# Mutating a minibinder against a bacterial FMN-binding protein

The target was an FMN-binding protein from Gammaproteobacteria.

Here was its sequence: MRLMRMRIISISVWLMVSTSVFAGANSLSDTVYEDPDGFVAAAFAGSPPAPKALWIDAELRAALHSVLGHPPTGLRMRYWGQDGRTVWVLDEIGKHRPITSGVVIDHGAIEDIRVLVFRESRGWEIRHAFFTRQFRDARLTSTGQLTQPIDGITGATLSVRAMQRIAKAALLLHERSDEGSLTLANSR

And here was the starting minibinder, 67 residues long: MEEKEEYQKYSARELEREIKEGGDFFSELYSQFDGDEEKFFEFLKNFFGDEEIAREMFEIFKRLFLQ

Predicted starting complex, target first:
């Protein structure tokens, strides 16, 4: 009982002083649901390839502008690619701040999409499987649309739209990556 | 109206970072032109669709990889 008596005294004082309620004052900080490096590694069964870069030429820039509704900000995009599979970590503004999501694409179709970092006080519902599973098997049409309808979430319209833009951009980037081009070249 | 690609403004430091980190791509392309700087610059102009960006990228590339 010595350990329990000491622990009760210390714990009571610590729990009362460390009322975690005040730590909640940082609830406006970014919420990391999943580490991006961990997401990438899982997509390749724990053995991801070295990262690659896709340089954005004028044609790809115009196509990204069309699917995003705004110009892309970078000159190149980092990705991981192997055997017709690519992984992208992309940012899109929901209401005011970026939503960071990971997308796994296999042979031109979305295999998985997850919210990795969320930076707003509303719209977090987009992280749940009931929403994200709707993107599975989606492809990009010739007109830059997803091949599947995405049901929205009441109160999260801007976050839903951001995820749709992320999905479309990732599919377009996959098509222009070595993995998308290699698949086409091998079929010839 | 073909230059309606939205021109992104980049600082010299941003362009230098991009070349340092991704310049292997351009080094491989440059070798395919057998060191023909004029042909390589024409490629960059078409690639970026913006002569100002292409010129700055080319000058940085020459400084970091060719000199």
């Amino acid at each position: 009982m010595r350990l329990m008596r000491m622990r009760i005294i210390s714990i009571s004082v610590w729990l009362m002083v460390s009322t975690s309620v005040f730590a909640g004052a940082n609830s406006l900080s970014d919420t990391v649901y999943e580490d991006p490096d961990g997401f990438v590694a899982a997509a390749f069964a724990g053995s991801p390839p070295a990262p690659k870069a896709l340089w954005i030429d004028a044609e790809l820039r115009a196509a990204l502008h069309s699917v995003l509704g705004h110009p892309p900000t970078g000159l190149r995009m980092r990705y991981w690619g192997q055997d017709g599979r690519t992984v992208w970590v992309l940012d899109e503004i929901g209401k005011h701040r970026p939503i960071t999501s990971g997308v796994v694409i296999d042979h031109g179709a979305i295999e998985d999409i997850r919210v990795l970092v969320f930076r707003e006080s509303r719209g977090w519902e987009i992280r749940h499987a009931f929403f994200t599973r709707q993107f599975r098997d989606a492809r990009l049409t010739s007109t830059g649309q997803l091949t599947q309808p995405i049901d929205g979430i009441t109160g999260a319209t801007l976050s839903v739209r951001a995820m749709q833009r992320i999905a479309k951009a990732a599919l377009l980037l996959h098509e222009r990556s070595d993995e998308g081009s290699l698949t086409l070249a091998n079929s010839r | 109206m073909e230059e309606k690609e939205e021109y992104q403004k980049y600082s010299a430091r941003e362009l230098e970072r991009e070349i340092k980190e991704g310049g292997d791509f351009f080094s491989e392309l440059y070798s395919q032109f057998d060191g023909d700087e004029e042909k390589f610059f024409e490629f960059l102009k078409n690639f970026f669709g913006d002569e100002e960006i292409a010129r700055e990228m080319f000058e940085i590339f020459k400084r970091l990889f060719l000199q």

The site on the target offered a tryptophan, Trp55, on a strand, followed by Ile56, Asp57 and Ala58. Nearby lay the hydrophobic Leu75, in a loop, and the positively charged Arg76. The starting binder met the target's Trp55 with Gly22, Phe25, Phe26, Phe47 and Met57, its Leu75 with Tyr10 and Met57, and its Arg76 with Glu18 and Glu21.

All the structures and outcomes that follow came from a structural model, so they are plausible predictions that no measurement has confirmed. Each variant was made from the best design so far and compared with it.

1. With glutamine in place of Glu6 and lysine in place of Gln32, the binder was predicted to bind more tightly. Glu6, in helix 1, had only grazed the target's Arg61, and neither new residue held a steady contact. Elsewhere, the binder's Phe48 came to rest against the target's Trp55. The contacts did not reveal which mutation helped, and both were carried forward.

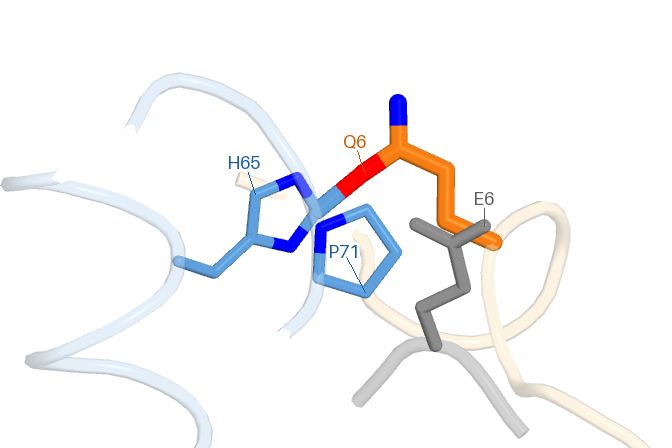
Glutamine (orange, as for all new side chains) in place of Glu6 (gray, as for old ones), with target His65 and Pro71 in blue and the old binder overlaid on the new pose. In every panel, a dashed line is a polar contact in that particular model; the discussion ignores those that don't recur across predictions.

2. Leucine in place of Phe47 was expected to make a far weaker binder, and was dropped. From helix 3, Phe47 had lain across the target's Trp55, Ile56 and Asp57, with a backbone hydrogen bond to Ala58. The model could not place the variant reliably. Leucine offers the same backbone and is also hydrophobic, so the broad, flat ring was probably what it lacked.

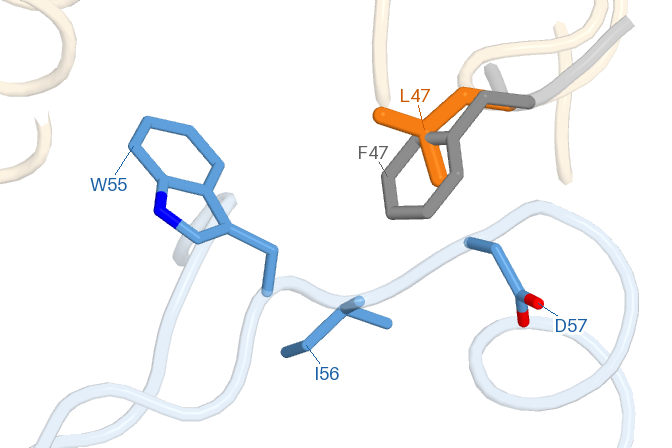
Leucine in place of Phe47, overlaid on the earlier pose, with target Trp55, Ile56 and Asp57.

3. Alanine in place of Tyr10, together with tyrosine in place of Gly22, greatly underperformed in silico and was set aside. Tyr10, in a loop, had leaned on the target's Leu75, while Gly22, in helix 2, had hydrogen-bonded through its backbone to the target's Trp55. No dependable pose remained. Lost packing, new crowding or both could have been responsible.

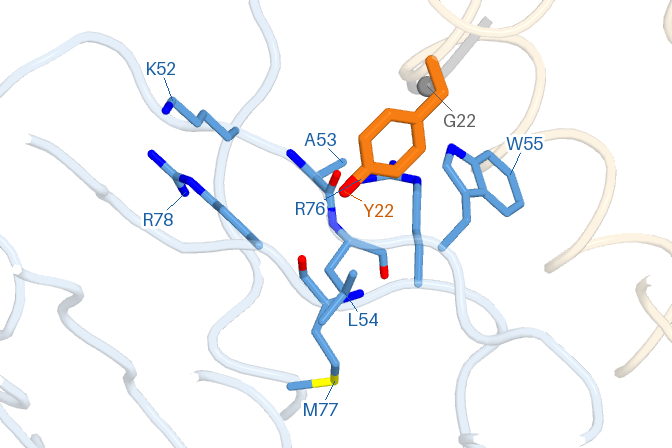
Tyrosine in place of Gly22, overlaid on the earlier pose, with target residues including Ala53, Trp55 and Arg76.

4. A variant with valine in place of Glu21 and arginine in place of Met57 was predicted to bind much more weakly, and was discarded. Glu21 had formed a salt bridge with the target's Arg76, and Met57 had touched its Trp55. The new arrangement was uncertain, but valine cannot pair with a charge, and arginine may have suited the hydrophobic patch poorly.

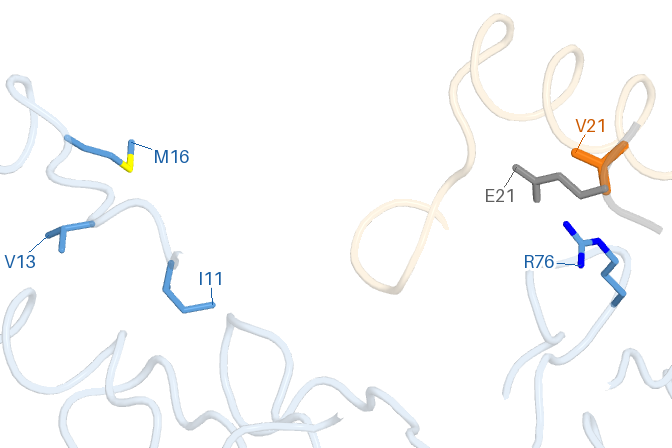
Valine in place of Glu21, with target Ile11, Val13, Met16 and Arg76.

5. Serine in place of Glu18 and isoleucine in place of Phe61 underperformed by a wide margin in silico, so neither stayed. Glu18 had lain against the target's Arg76 in a salt bridge, whereas Phe61 had no lasting target contact. The variant found no convincing pose. The missing charge was a plausible cause, although Phe61 might have supported the binder's own fold.

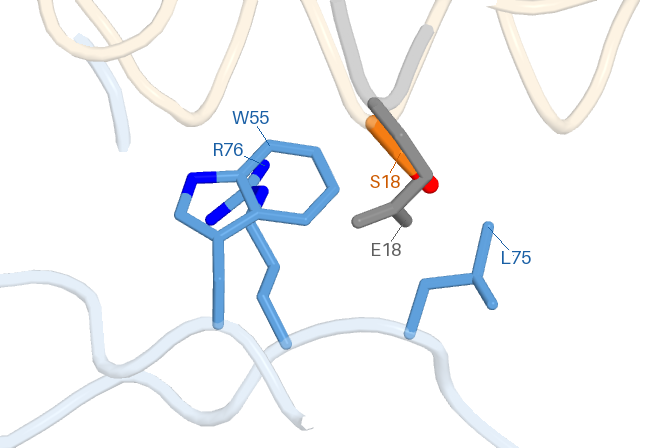
Serine in place of Glu18, overlaid on the earlier pose, with target Trp55, Leu75 and Arg76.

6. With tyrosine in place of Arg17 and lysine in place of Phe47, the design was expected to be a weaker binder and was not kept. Arg17 had merely brushed the target's Arg76, while Phe47 had covered its Trp55, Ile56 and Asp57. The pose became unreliable. As with leucine, losing the ring was the likely problem, though this pair could not isolate it.

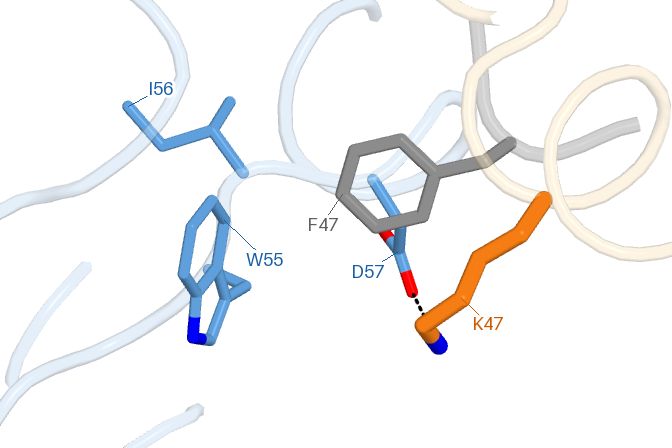
Lysine in place of Phe47, with target Trp55, Ile56 and Asp57.

7. With phenylalanine in place of Ile53, the binder was predicted to bind far more tightly. Ile53, in helix 4, had made no steady contact with the target. Phe53 reached the target's Leu75, and the pose shifted. The longer side chain probably covered hydrophobic surface that isoleucine could not reach. This became the best design so far.

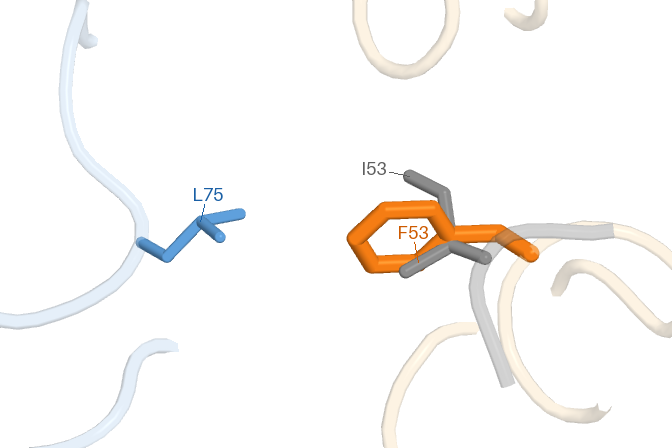
Phenylalanine in place of Ile53, with target Leu75.

8. Serine in place of Tyr10 and tryptophan in place of Glu18 were expected to give a much weaker binder, and were dropped. Both original residues had by now rested on the target's Leu75, with Tyr10 also hydrogen-bonding to its Thr73 backbone and Glu18 pairing with its Arg76. The model could not settle on a pose, perhaps because a ring and a charge had gone together.

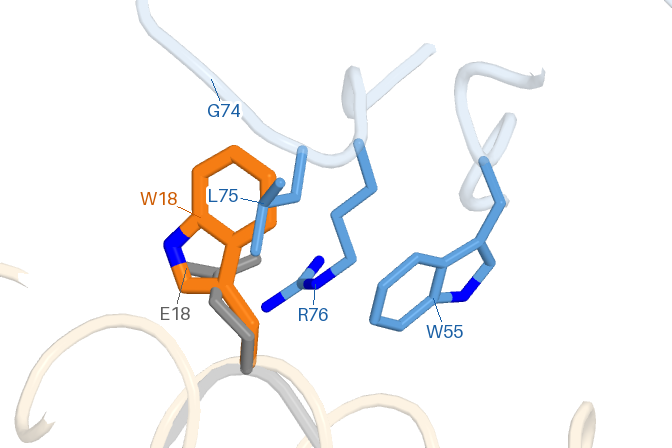
Tryptophan in place of Glu18, overlaid on the earlier pose, with target Trp55, Gly74, Leu75 and Arg76.

9. Aspartate in place of Gly22 underperformed in silico. Where glycine had offered a backbone hydrogen bond to the target's Trp55, aspartate hydrogen-bonded to that residue and pressed against both it and the target's Arg76. These added contacts did not explain the result, though fitting a side chain so close to the target may have carried a cost. Glycine stayed.

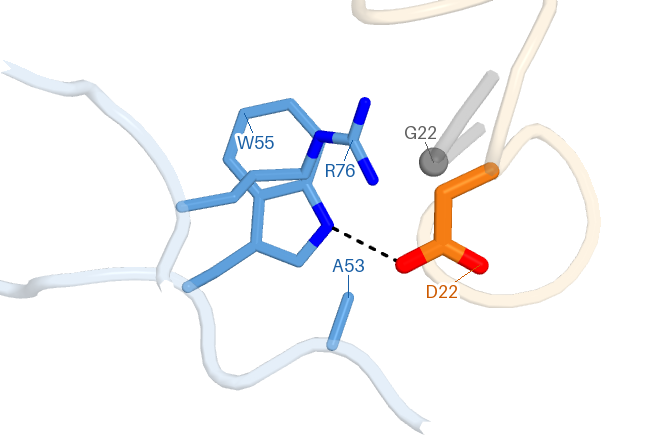
Aspartate in place of Gly22, with target Ala53, Trp55 and Arg76.

10. A variant with arginine in place of Phe25 and phenylalanine in place of Met57 was predicted to bind more weakly, and was set aside. Position 57 still touched the target's Trp55, but position 25 traded that contact for a salt bridge with the target's Asp178. The pose moved, and the hydrogen bond from the binder's Tyr10 switched from the backbone of target Thr73 to that of Gly74. The new charge pair may not have repaid the lost aromatic packing.

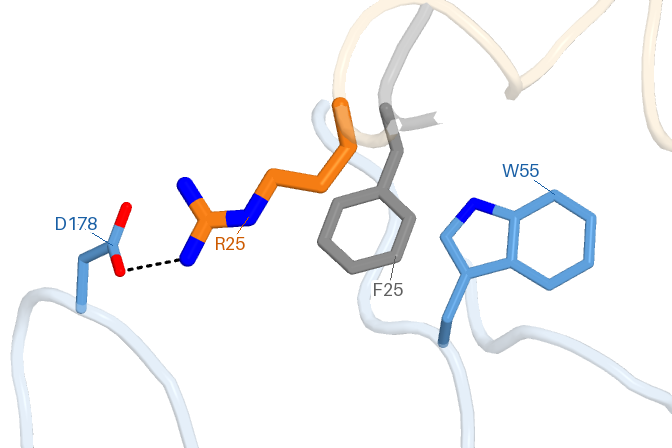
Arginine in place of Phe25, with target Trp55 and Asp178.

11. Aspartate in place of Glu21 and tyrosine in place of Phe48 strongly underperformed in silico, and neither was retained. Glu21 had paired with the target's Arg76 and Phe48 had sat against its Trp55, but the variant had no trustworthy pose. Both mutations were chemically modest. The shorter acid may have lacked reach, or the added hydroxyl may have been hard to bury.

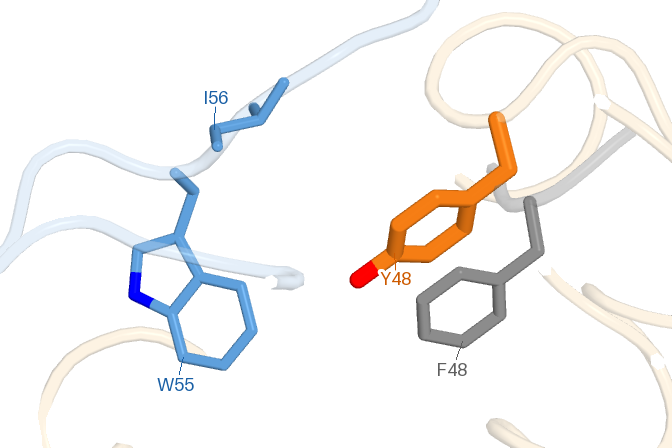
Tyrosine in place of Phe48, with target Trp55 and Ile56.

12. Leucine in place of Glu3 and phenylalanine in place of Tyr10 were expected to make a far stronger binder. Glu3 had only skimmed the target's His65, whereas Leu3 lay against its Arg61, to which the binder's Gln6 now hydrogen-bonded. Phe10 gave up tyrosine's hydrogen bond but nestled along the target's Thr73 and Gly74 as well as Leu75. Better nonpolar packing at either position could have explained the gain. Both mutations joined the best design so far.

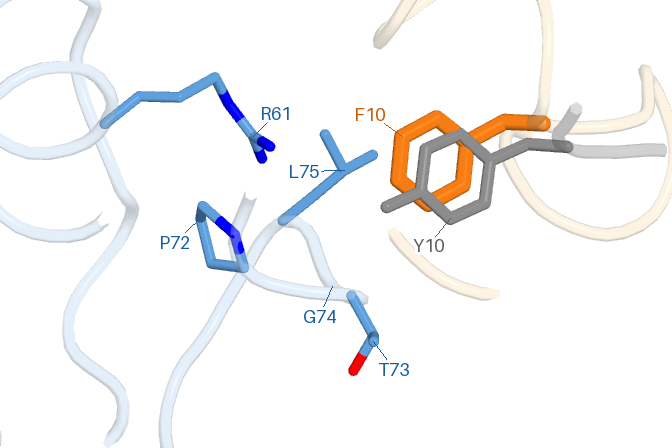
Phenylalanine in place of Tyr10, with target Arg61, Pro72, Thr73, Gly74 and Leu75.

13. With glutamate in place of Gln6 and threonine in place of Phe10, the binder was predicted to bind far more weakly, and the pair was discarded. Gln6 had engaged the target's Arg61 and Pro71, and Phe10 its loop from Thr73 to Leu75. In a shifted pose, their replacements only grazed the target around Ile9. The binder's Met1 also left target Pro71, and its Met57 left target Trp55, suggesting that one or both original residues had helped seat the whole binder.

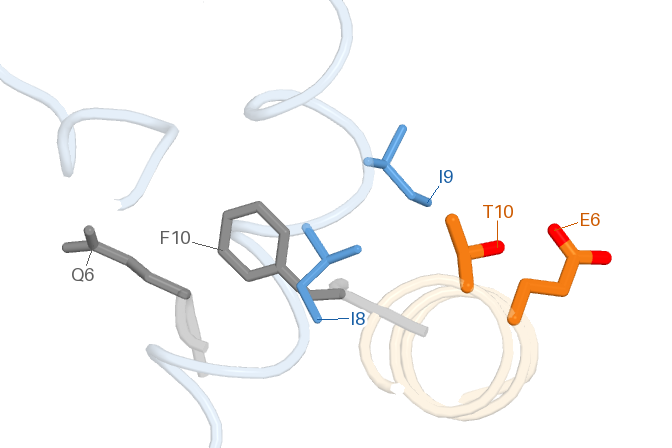
Threonine in place of Phe10 and glutamate in place of Gln6, with target Ile8 and Ile9 and the old binder overlaid on the new pose.

14. Glycine in place of Phe25 greatly underperformed in silico, so phenylalanine stayed. Its ring had rested on the target's Trp55, and without it the binder could not be docked with confidence. Glycine leaves no side chain for that contact, and its flexibility may also have loosened helix 2.

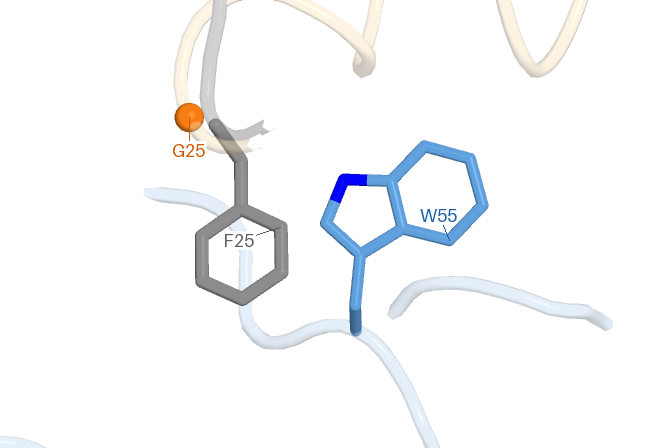
Glycine in place of Phe25, overlaid on the earlier pose, with target Trp55.

15. Leucine in place of Phe10 and isoleucine in place of Phe48 were expected to yield a much weaker binder, and were not adopted. Phe10 had lined the target's loop at Thr73 to Leu75, while Phe48 by then only brushed its Trp55, Ile56 and Ala58. No reliable pose emerged. Both replacements were hydrophobic, so size or ring shape probably mattered in at least one position.

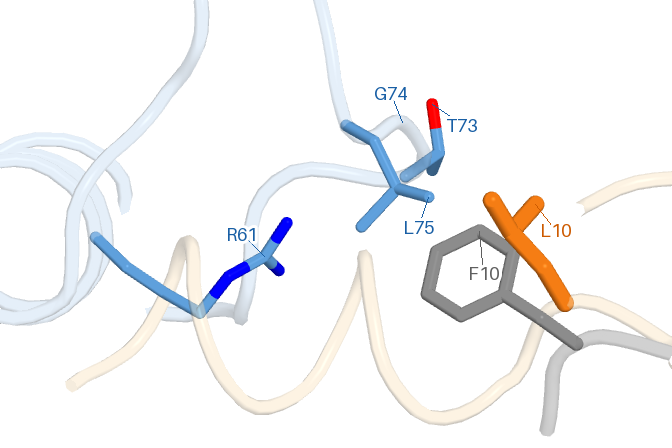
Leucine in place of Phe10, overlaid on the earlier pose, with target Arg61, Thr73, Gly74 and Leu75.

16. With arginine in place of Glu18, the variant was predicted to bind much more weakly and was dropped. Glu18 had touched the target's Leu75 and formed a salt bridge with its Arg76. The new pose was in doubt, but reversing the charge probably turned attraction into repulsion. This lone mutation tied the loss to position 18.

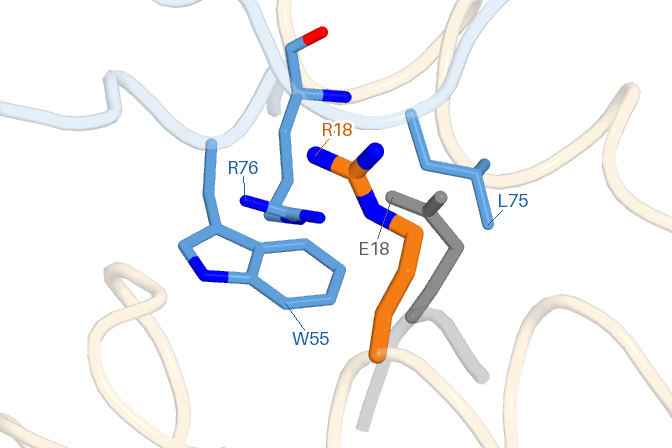
Arginine in place of Glu18, overlaid on the earlier pose, with target Trp55, Leu75 and Arg76.

17. Aspartate in place of Leu3 and glycine in place of Glu21 underperformed heavily in silico, and neither was kept. Asp3 still met the target's Arg61, but Gly21 could not keep the salt bridge to its Arg76. The binder's Tyr7 took over from Gln6 in hydrogen-bonding to target Arg61, while its Met1 and Phe10 lost touch with target Pro71 and Thr73, respectively. The missing charge pair and the looser packing may both have contributed.

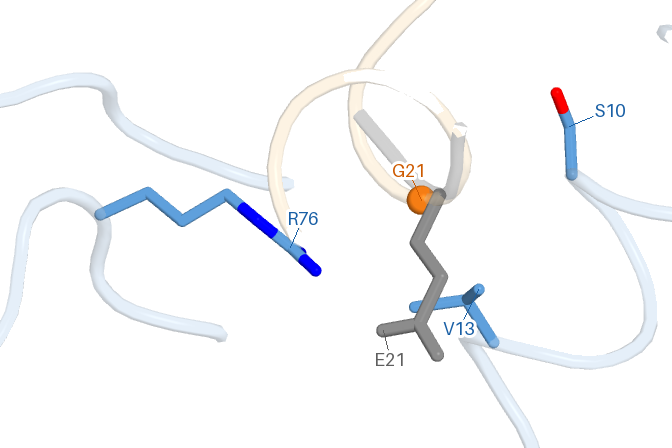
Glycine in place of Glu21, with target Ser10, Val13 and Arg76 and the old binder overlaid on the new pose.

The best design overall was therefore variant 12, which was predicted to bind far more tightly than the start, with a confidently modelled interface. Its new residues were Leu3, Gln6, Phe10, Lys32 and Phe53.

Here was its sequence: MELKEQYQKFSARELEREIKEGGDFFSELYSKFDGDEEKFFEFLKNFFGDEEFAREMFEIFKRLFLQ

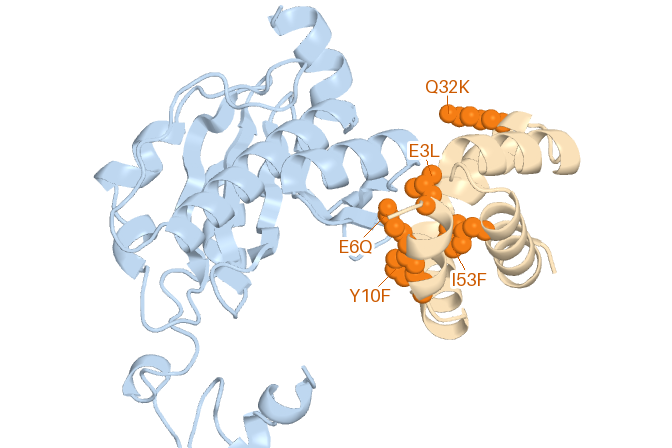
The whole final complex, with the target pale blue, the binder pale orange and the side chains that differ from the start as orange spheres.

So what did this target want from a binder? The predictions favored hydrophobic, largely aromatic cover for its Trp55, supplied by the binder's Phe25, Phe26, Phe47 and Met57, with glycine at position 22 allowing a close approach. They also favored rings against the target's Leu75. Phe53 helped on its own, while Phe10 helped only as part of a pair with Leu3. That leucine, with the binder's Gln6 and Tyr7, surrounded the target's Arg61. Facing the target's Arg76, the predictions favored glutamates at binder positions 18 and 21, although only position 18 was tested alone.

They argued against shrinking the binder's interface rings, even to other hydrophobic side chains, against adding a side chain at position 22, and against removing or reversing the negative charges opposite the target's Arg76.